# Designing a nanobody against Cmr5

The target is the CRISPR type III-B/RAMP module-associated protein Cmr5.

Target sequence: MENLDMKCAQLGARIGSKVEEKILTDALGVLQEQGVYAFFLYLEANKKHDGKFISNQCLKFMGSTPEHNSLITSNDEENKPFPRILALSEDLDNLLFARDLLLQALVYGRYHAKINSKKEPQ

Starting nanobody, numbered sequentially along the chain: EVQLVESGGGLVQPGGSLTLSCAASGFTFSTHLMAWYRQAPGKKRELVAFITIDGKPYYMDSVKGRFTISRDNAKNSVYLQMNSLRAEDTAVYYCAAVSVRYQRLSWGQGTLVTVSS

Folding the sequences together gives this model.
Amino acid sequence: MENLDMKCAQLGARIGSKVEEKILTDALGVLQEQGVYAFFLYLEANKKHDGKFISNQCLKFMGSTPEHNSLITSNDEENKPFPRILALSEDLDNLLFARDLLLQALVYGRYHAKINSKKEPQ
Amino acid sequence: EVQLVESGGGLVQPGGSLTLSCAASGFTFSTHLMAWYRQAPGKKRELVAFITIDGKPYYMDSVKGRFTISRDNAKNSVYLQMNSLRAEDTAVYYCAAVSVRYQRLSWGQGTLVTVSS
Repeated sequence: MENLDMKCAQLGARIGSKVEEKILTDALGVLQEQGVYAFFLYLEANKKHDGKFISNQCLKFMGSTPEHNSLITSNDEENKPFPRILALSEDLDNLLFARDLLLQALVYGRYHAKINSKKEPQ
Repeated sequence: EVQLVESGGGLVQPGGSLTLSCAASGFTFSTHLMAWYRQAPGKKRELVAFITIDGKPYYMDSVKGRFTISRDNAKNSVYLQMNSLRAEDTAVYYCAAVSVRYQRLSWGQGTLVTVSS
């Protein structure tokens, strides 16, 4: 029914088309080793390196995925990830699921960013 | 039970330095990301810096080059060295711990830093 791998690939493509591979590699490492909250902290600390864009894309994705039972509430009020991530952490299974989906999307995004860097001549 | 106790706040002149300390107990310190937040009067609490479980520091742009976060897992402590202080650094500074496994945030009581001539 809902193809979550395709949704992760779409998120990855949106992110990777606009940001450099380095920030995605670093963000991926933080997400893997330190978890979802730390991932958003890292993006907050790197706003001038497109961290705000990545954060917004990830929050929109989590607010609409899965369909009918999204990982976080859809709230357009602001780019305030932390209250919603803390709410997510109340259920460990959902937290780990969100982590896995974001990891998958960032892997796709890194591949897209790598492809974009090859298109620019020496 | 998680306890975070900040110390080292005080009154300092612009350009001065302070070192904040946070002593932690009631949890396995080495499995927690540690962070400093601050809250100026009339403003929301904001991230200042954080340090991962393996000691990698990250800073908000407003404090890069002036503040240094560090941790000592043997002493269950995290530190914030604040140099070149400015009036806009005036705030209550809070230590925070984030469980890497559970992504749960715990707060200290705060320590006041006042930067005034």

All structures and binding effects described here are computed predictions, not experimental measurements.

## CDR3 beside target Tyr37 and Leu86

Design 1 introduces D54S+L105P, and predicted binding to the target is improved. In the binder's CDR2, Asp54 lies near target Glu33, so neutral serine plausibly relieves a repulsion between negative charges. In CDR3, Leu105 rests against target Leu86, whereas proline meets both Leu86 and Tyr37 and may stiffen the loop. Elsewhere, binder Arg104 gains a hydrogen bond to target Ser89, while the one between binder Tyr37 and target Tyr37 disappears. Neither change can be credited alone, and both are carried forward.

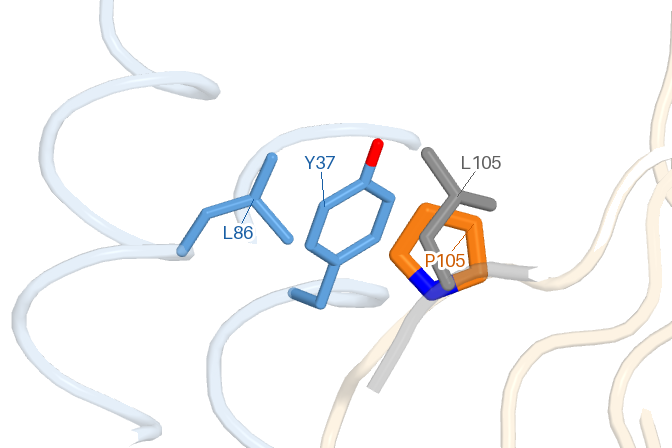
L105P beside target Tyr37 and Leu86, with the old side chain in gray, the new one in orange and target residues in blue. Dashes in these pictures mark polar contacts in a single prediction; the discussion ignores those that don't recur across predictions.

Design 2 tries P105M, which is predicted to make a far poorer binder than the best design so far. Proline sits against target Tyr37 and Leu86, but with methionine the nanobody cannot be placed reliably on the target. A compact ring that restrains the backbone may suit this spot better than a long, flexible chain. Pro105 stays.

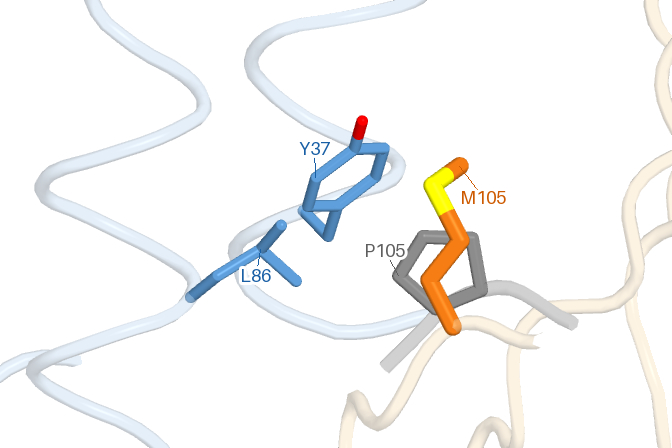
P105M beside target Tyr37 and Leu86.

## The target surface from Gln34 to Ala45

Design 3, with F50W, is rated as probably a much worse binder. Phe50 in the binder's CDR2 lies against Leu41 and Tyr42 on a target helix. Tryptophan preserves the aromatic character, yet no dependable complex is modelled, suggesting that its larger ring system does not fit. Phe50 is retained.

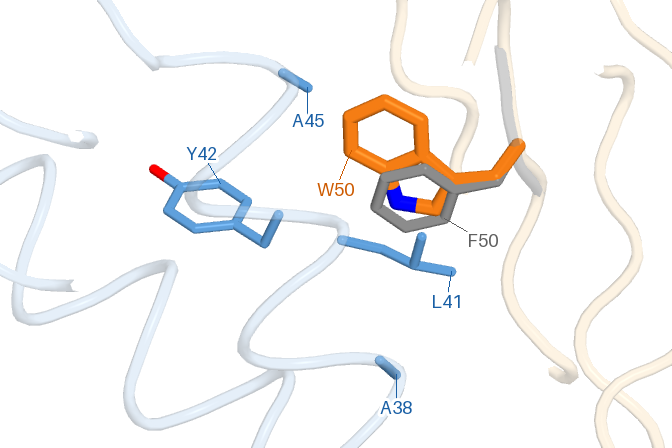
F50W laid onto the earlier design's pose, with target Ala38, Leu41, Tyr42 and Ala45.

In design 4, Y59V+V98T is expected to impair binding severely. Binder Tyr59 in CDR2 only grazes target Ala45, while Val98 in CDR3 presses against target Tyr37. Threonine resembles valine in shape but brings a hydroxyl to a nonpolar contact, which could be costly. The variant's placement is uncertain, however, and losing the ring at position 59 may matter as much. Neither change is kept.

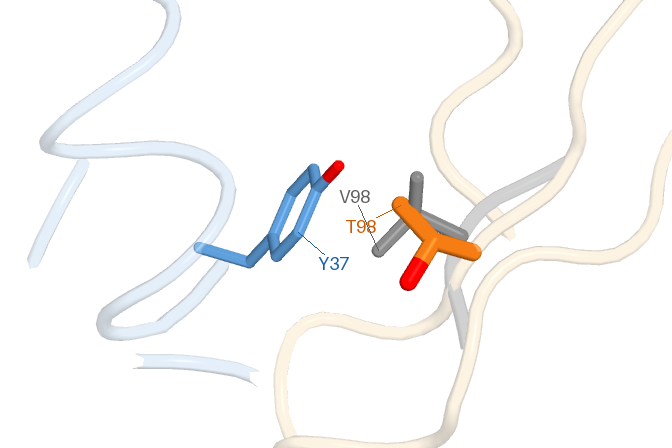
V98T laid onto the earlier design's pose, beside target Tyr37.

Design 5 carries T52I+Y102E, under which modelled binding improves. Binder position 52 in CDR2 contacts target Gln34 before and after, and isoleucine may offer it more nonpolar surface. At position 102 in CDR3, tyrosine and glutamate alike only skim target Ser89 and Leu95. These largely unchanged contacts do not reveal the source of the gain. Both changes enter the best design so far.

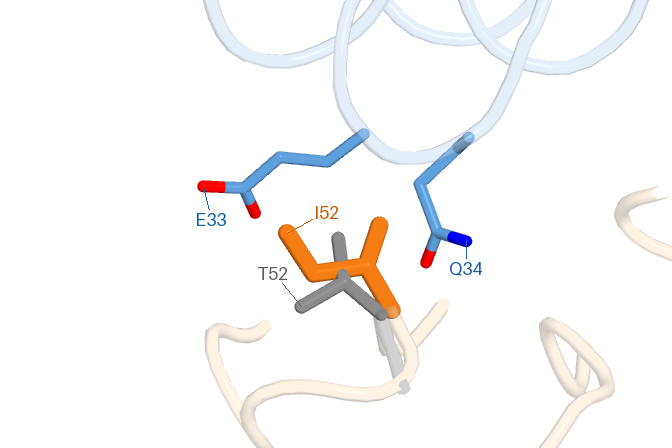
T52I beside target Glu33 and Gln34.

In design 6, I53L makes the nanobody a poorer predicted binder than the best design so far. Binder Ile53 in CDR2 both leans on target Gln34 and forms a backbone hydrogen bond with it. Leucine keeps the packing but loses the bond. Because the side chains are isomers, shape is the likely cause: branching at the beta carbon, next to the main chain, may hold the backbone in a bonding position. Leucine is not adopted.

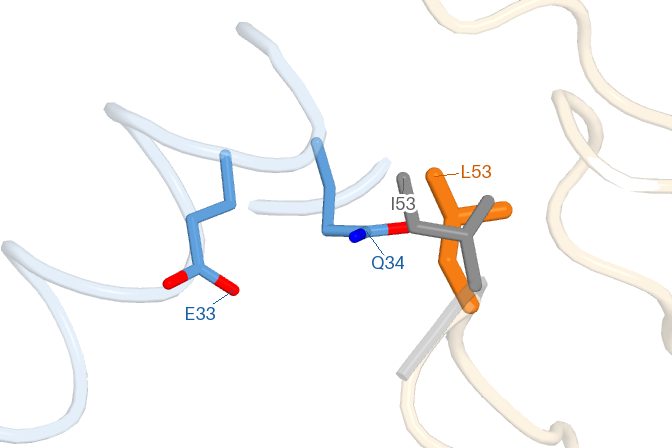
I53L beside target Glu33 and Gln34.

## The Leu86 flank and the central helix

Design 7, combining I53L+R104E, is assessed as probably a far worse binder. Binder Arg104 in CDR3 lies against target Leu86 and hydrogen-bonds to its backbone and to Ser89. I53L alone still gives a defined complex, but this pair does not, which points to R104E for the further loss. Glutamate is shorter than arginine and cannot donate a hydrogen bond to a backbone carbonyl. Both changes are dropped.

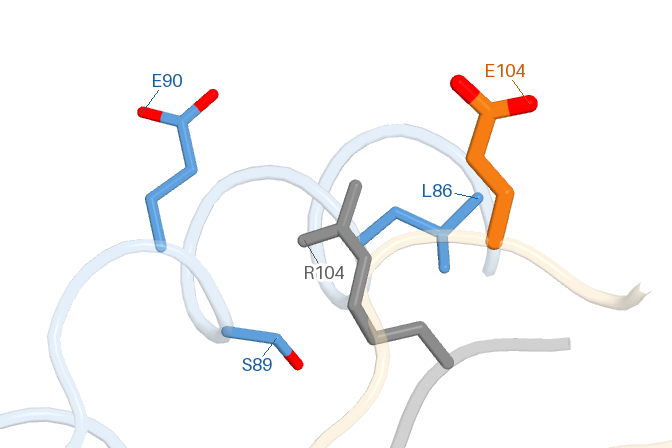
R104E beside target Leu86, Ser89 and Glu90.

In design 8, Y59K+P105R is predicted to weaken binding greatly. Long, positive side chains replace binder Tyr59, at the fringe of target Ala45, and Pro105, against target Tyr37. No reliable arrangement of the two proteins emerges. The result agrees with the preference for proline seen in design 2, although the lysine may contribute. The pair is set aside.

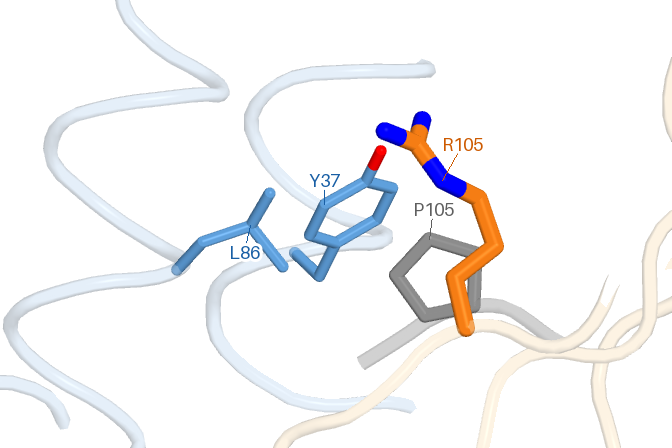
P105R laid onto the earlier design's pose, with target Tyr37 and Leu86.

Design 9 introduces L33F+R104S, and computed binding is heavily impaired. Leu33 in the binder's CDR1 fits against target Ala38 and Leu41, where a rigid phenyl ring may be too bulky. Serine at 104 is probably too short to reproduce arginine's bonds to target Leu86 and Ser89. With no trustworthy structure, either explanation remains possible, and neither change is kept.

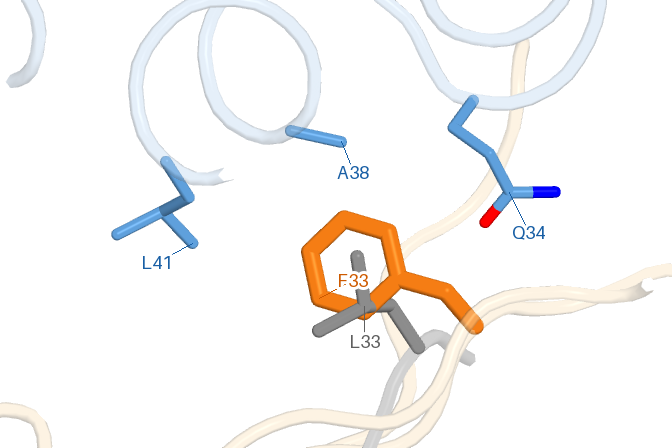
L33F beside target Gln34, Ala38 and Leu41.

In design 10, F50I+V100N is expected to give a much poorer binder than the best design so far. The first change removes the binder's aromatic ring from target Leu41 and Tyr42. The second puts a polar amide where Val100 in CDR3 rests on target Gln34. Both could spoil close packing, but the modelled complex is too uncertain to show how. Phe50 and Val100 remain.

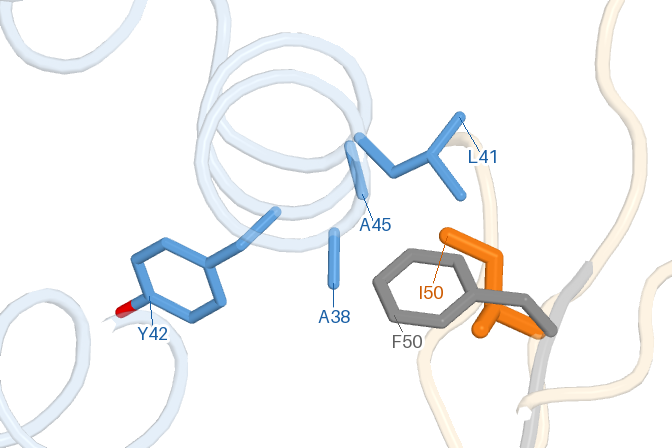
F50I laid onto the earlier design's pose, with target Ala38, Leu41, Tyr42 and Ala45.

Design 11, with K56G+R104H, is probably a far worse binder according to the prediction. Binder Lys56 in CDR2 scarcely reaches target Asp26, although glycine could loosen the loop. Histidine at 104 can form hydrogen bonds but may lack arginine's reach toward target Leu86 and Ser89. The variant has no well-defined placement and is discarded. Arg104 looks important, though each replacement comes with another change.

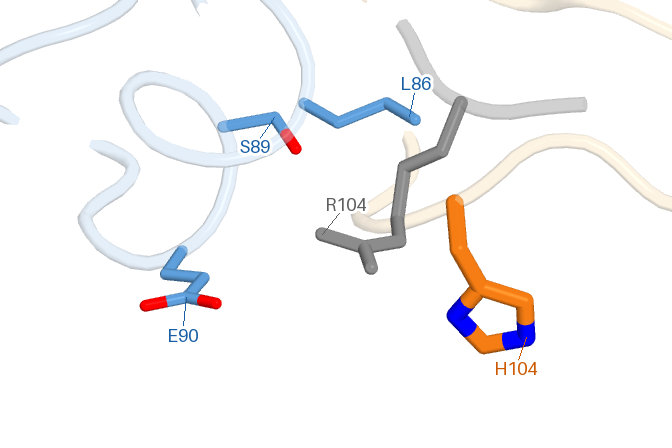
R104H laid onto the earlier design's pose, with target Leu86, Ser89 and Glu90.

## CDR2 and the contacts around target Gln34

In design 12, Y59L is predicted to impair binding. Tyrosine and leucine at this binder position both make only glancing contact with target Ala45, so the contacts do not explain the loss. The ring may instead support the nanobody's own structure, which would also fit the designs containing valine or lysine here. Tyr59 stays.

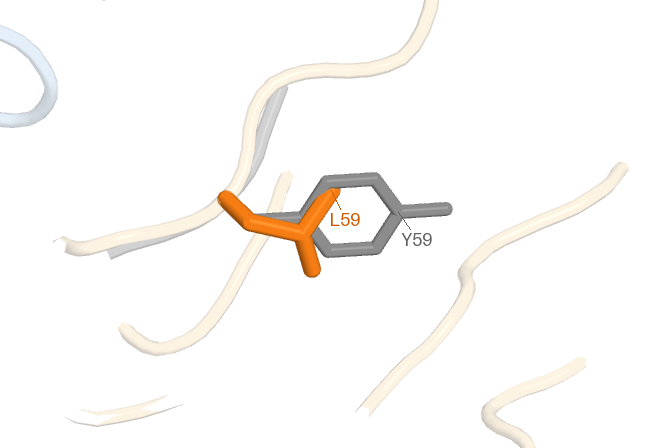
Y59L, with no target residue close enough to be drawn.

Design 13 makes the single change I53T, and predicted binding is improved. Binder Thr53 keeps the backbone hydrogen bond to target Gln34 and exchanges isoleucine's packing for a side-chain hydrogen bond to the same residue. Threonine is beta-branched, like isoleucine and unlike leucine, so it plausibly preserves the backbone geometry while presenting a hydroxyl to the glutamine amide. This becomes the best design so far.

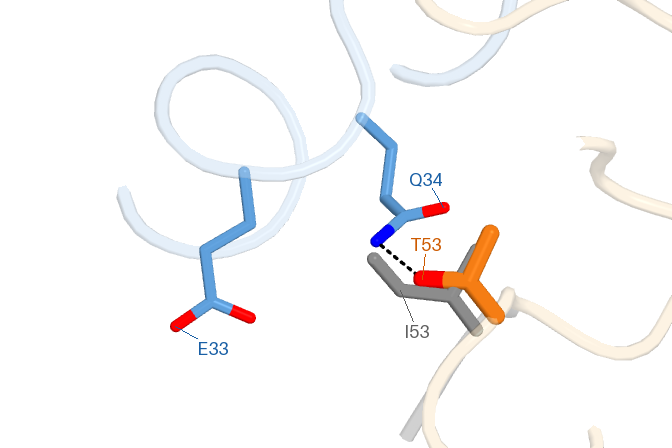
I53T beside target Glu33 and Gln34.

In design 14, L33K+Q103V yields a far poorer predicted binder than the best design so far. Gln103 in the binder's CDR3 hydrogen-bonds to the target backbone at Gln34, Val36 and Tyr37, and nestles against Gly35, Tyr37 and Leu95. Valine has no side-chain group able to make those bonds. Lysine at 33, meanwhile, brings a charge to the nonpolar target residues Ala38 and Leu41. Either could explain the absence of a credible complex, and both are rejected.

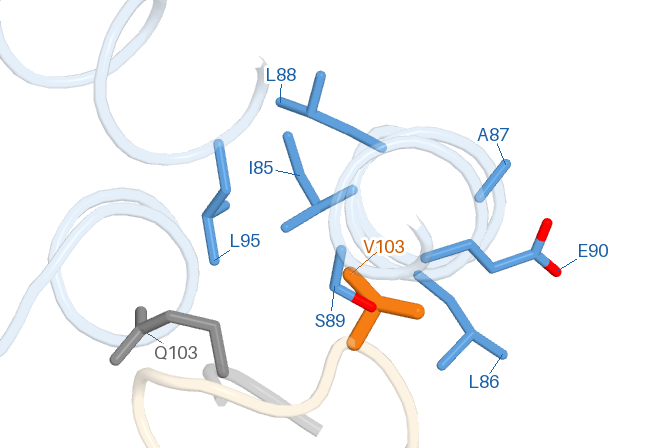
Q103V laid onto the earlier design's pose, with target residues including Leu86, Ser89 and Leu95.

Design 15, carrying L33Y+Y59L, is rated as probably a much worse binder. Y59L is already unfavorable in design 12, but there the nanobody still has a defined position, which it now lacks. The extra damage plausibly comes from tyrosine crowding target Ala38 and Leu41, as proposed for phenylalanine at binder position 33. Neither change is carried forward.

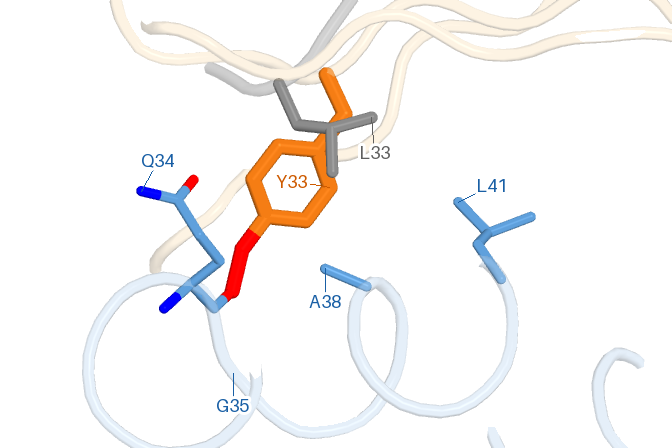
L33Y beside target Gln34, Gly35, Ala38 and Leu41.

In design 16, T53I+Q103E is expected to impair binding sharply. Restoring Ile53 gives up the threonine side-chain bond to target Gln34, but merely returns to design 5, so the loss of any reliable placement can be traced to Q103E. Glutamate has nearly the shape of glutamine, yet replaces a hydrogen-bond donor with a negative charge. That probably suits the target backbone from Gln34 to Tyr37 poorly. The binder keeps Thr53 and Gln103.

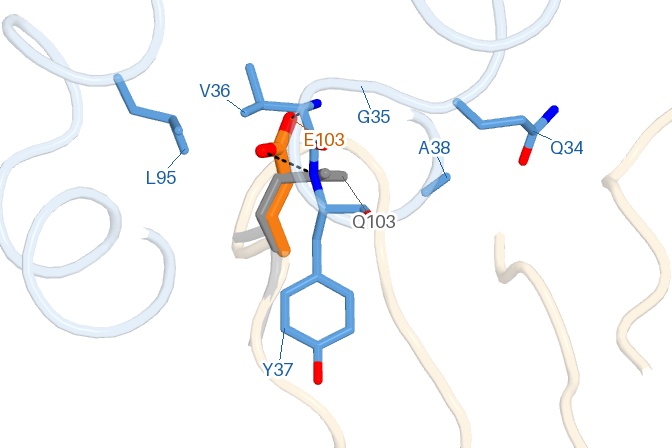
Q103E beside the target stretch from Gln34 to Ala38 and target Leu95.

## The CDR3 rim and the Leu41–Tyr42 patch

Design 17 introduces E102R, under which predicted binding is essentially preserved. Glutamate and arginine at this binder position both just brush target Ser89 and Leu95. That a charge reversal matters so little suggests a side chain facing mostly solvent. With no clear gain, Glu102 stays.

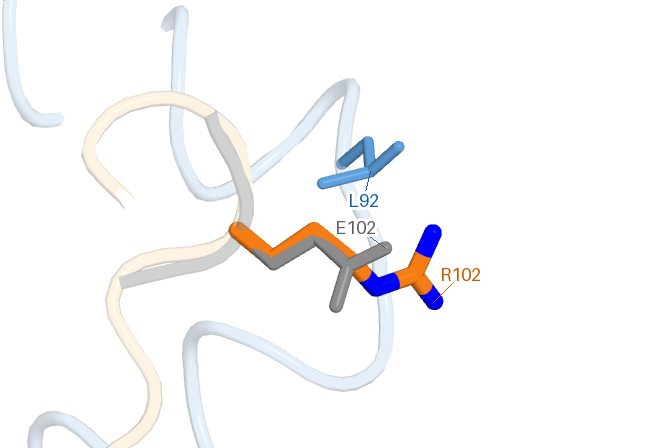
E102R beside target Leu92.

In design 18, F50I+Y58W is predicted to make a much poorer binder than the best design so far. Binder Phe50 covers target Leu41 and Tyr42, and its CDR2 neighbor Tyr58 also meets Tyr42. Shrinking one side chain while enlarging the other leaves no convincing complex, perhaps because this patch needs particular shapes as well as nonpolar bulk. The effects cannot be separated, and both changes are dropped.

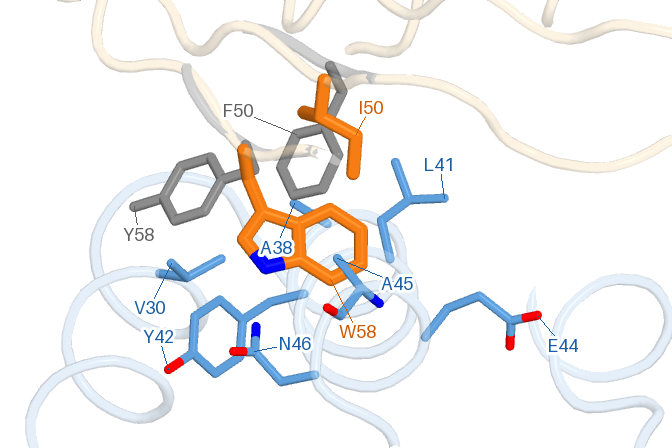
F50I+Y58W laid onto the earlier design's pose, with target residues including Ala38, Leu41, Tyr42 and Ala45.

Design 19, with F50V+V98L, is assessed as probably a far worse binder. Valine at binder position 50 may leave a gap over target Leu41 and Tyr42, while leucine at 98 may crowd target Tyr37. The variant cannot be positioned with confidence, so both ideas are inferences from the earlier contacts. Neither change is kept.

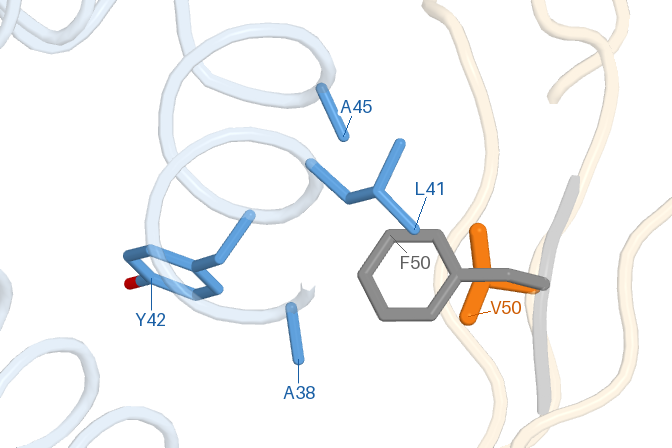
F50V laid onto the earlier design's pose, with target Ala38, Leu41, Tyr42 and Ala45.

## The whole interface

The best design overall is design 13, which carries T52I+I53T+D54S+Y102E+L105P. It is predicted to bind far better than the starting nanobody, and its interface is modelled with confidence.

Final sequence: EVQLVESGGGLVQPGGSLTLSCAASGFTFSTHLMAWYRQAPGKKRELVAFIITSGKPYYMDSVKGRFTISRDNAKNSVYLQMNSLRAEDTAVYYCAAVSVREQRPSWGQGTLVTVSS

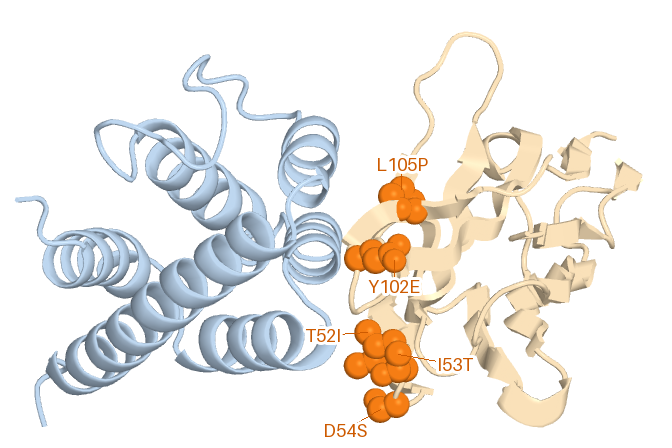
The final complex, with the target in pale blue, the binder in pale orange and the side chains that differ from the start as orange spheres.

The predictions favor closely sized nonpolar and aromatic side chains along the target helix from Tyr37 to Tyr42. Binder Leu33 meets target Ala38 and Leu41, Phe50 meets Leu41 and Tyr42, Tyr58 meets Tyr42, and Val98 meets Tyr37. The binder's framework extends this surface, with Leu47 on target Leu41, Met60 on Glu44 and Ala45, and Asp61 in a salt bridge with Lys48.

Around that core, they favor well-placed hydrogen bonds: binder Gln103 to the target backbone at Gln34, Val36 and Tyr37, Thr53 to target Gln34, and Arg104 to target Leu86 and Ser89. Binder Ile52 and Val100 also flank target Gln34. Neutral Ser54 near target Glu33 and compact Pro105 against target Tyr37 and Leu86 are favored as a pair, while binder position 102 accepts either charge.

The clearest things to avoid in the binder are tryptophan at 50, leucine at 53 or 59, glutamate at 103 or 104, and methionine at 105. Less directly, the paired changes argue against aromatic or charged residues at 33, smaller side chains at 50 or 104, and departures from valine at 98 and 100.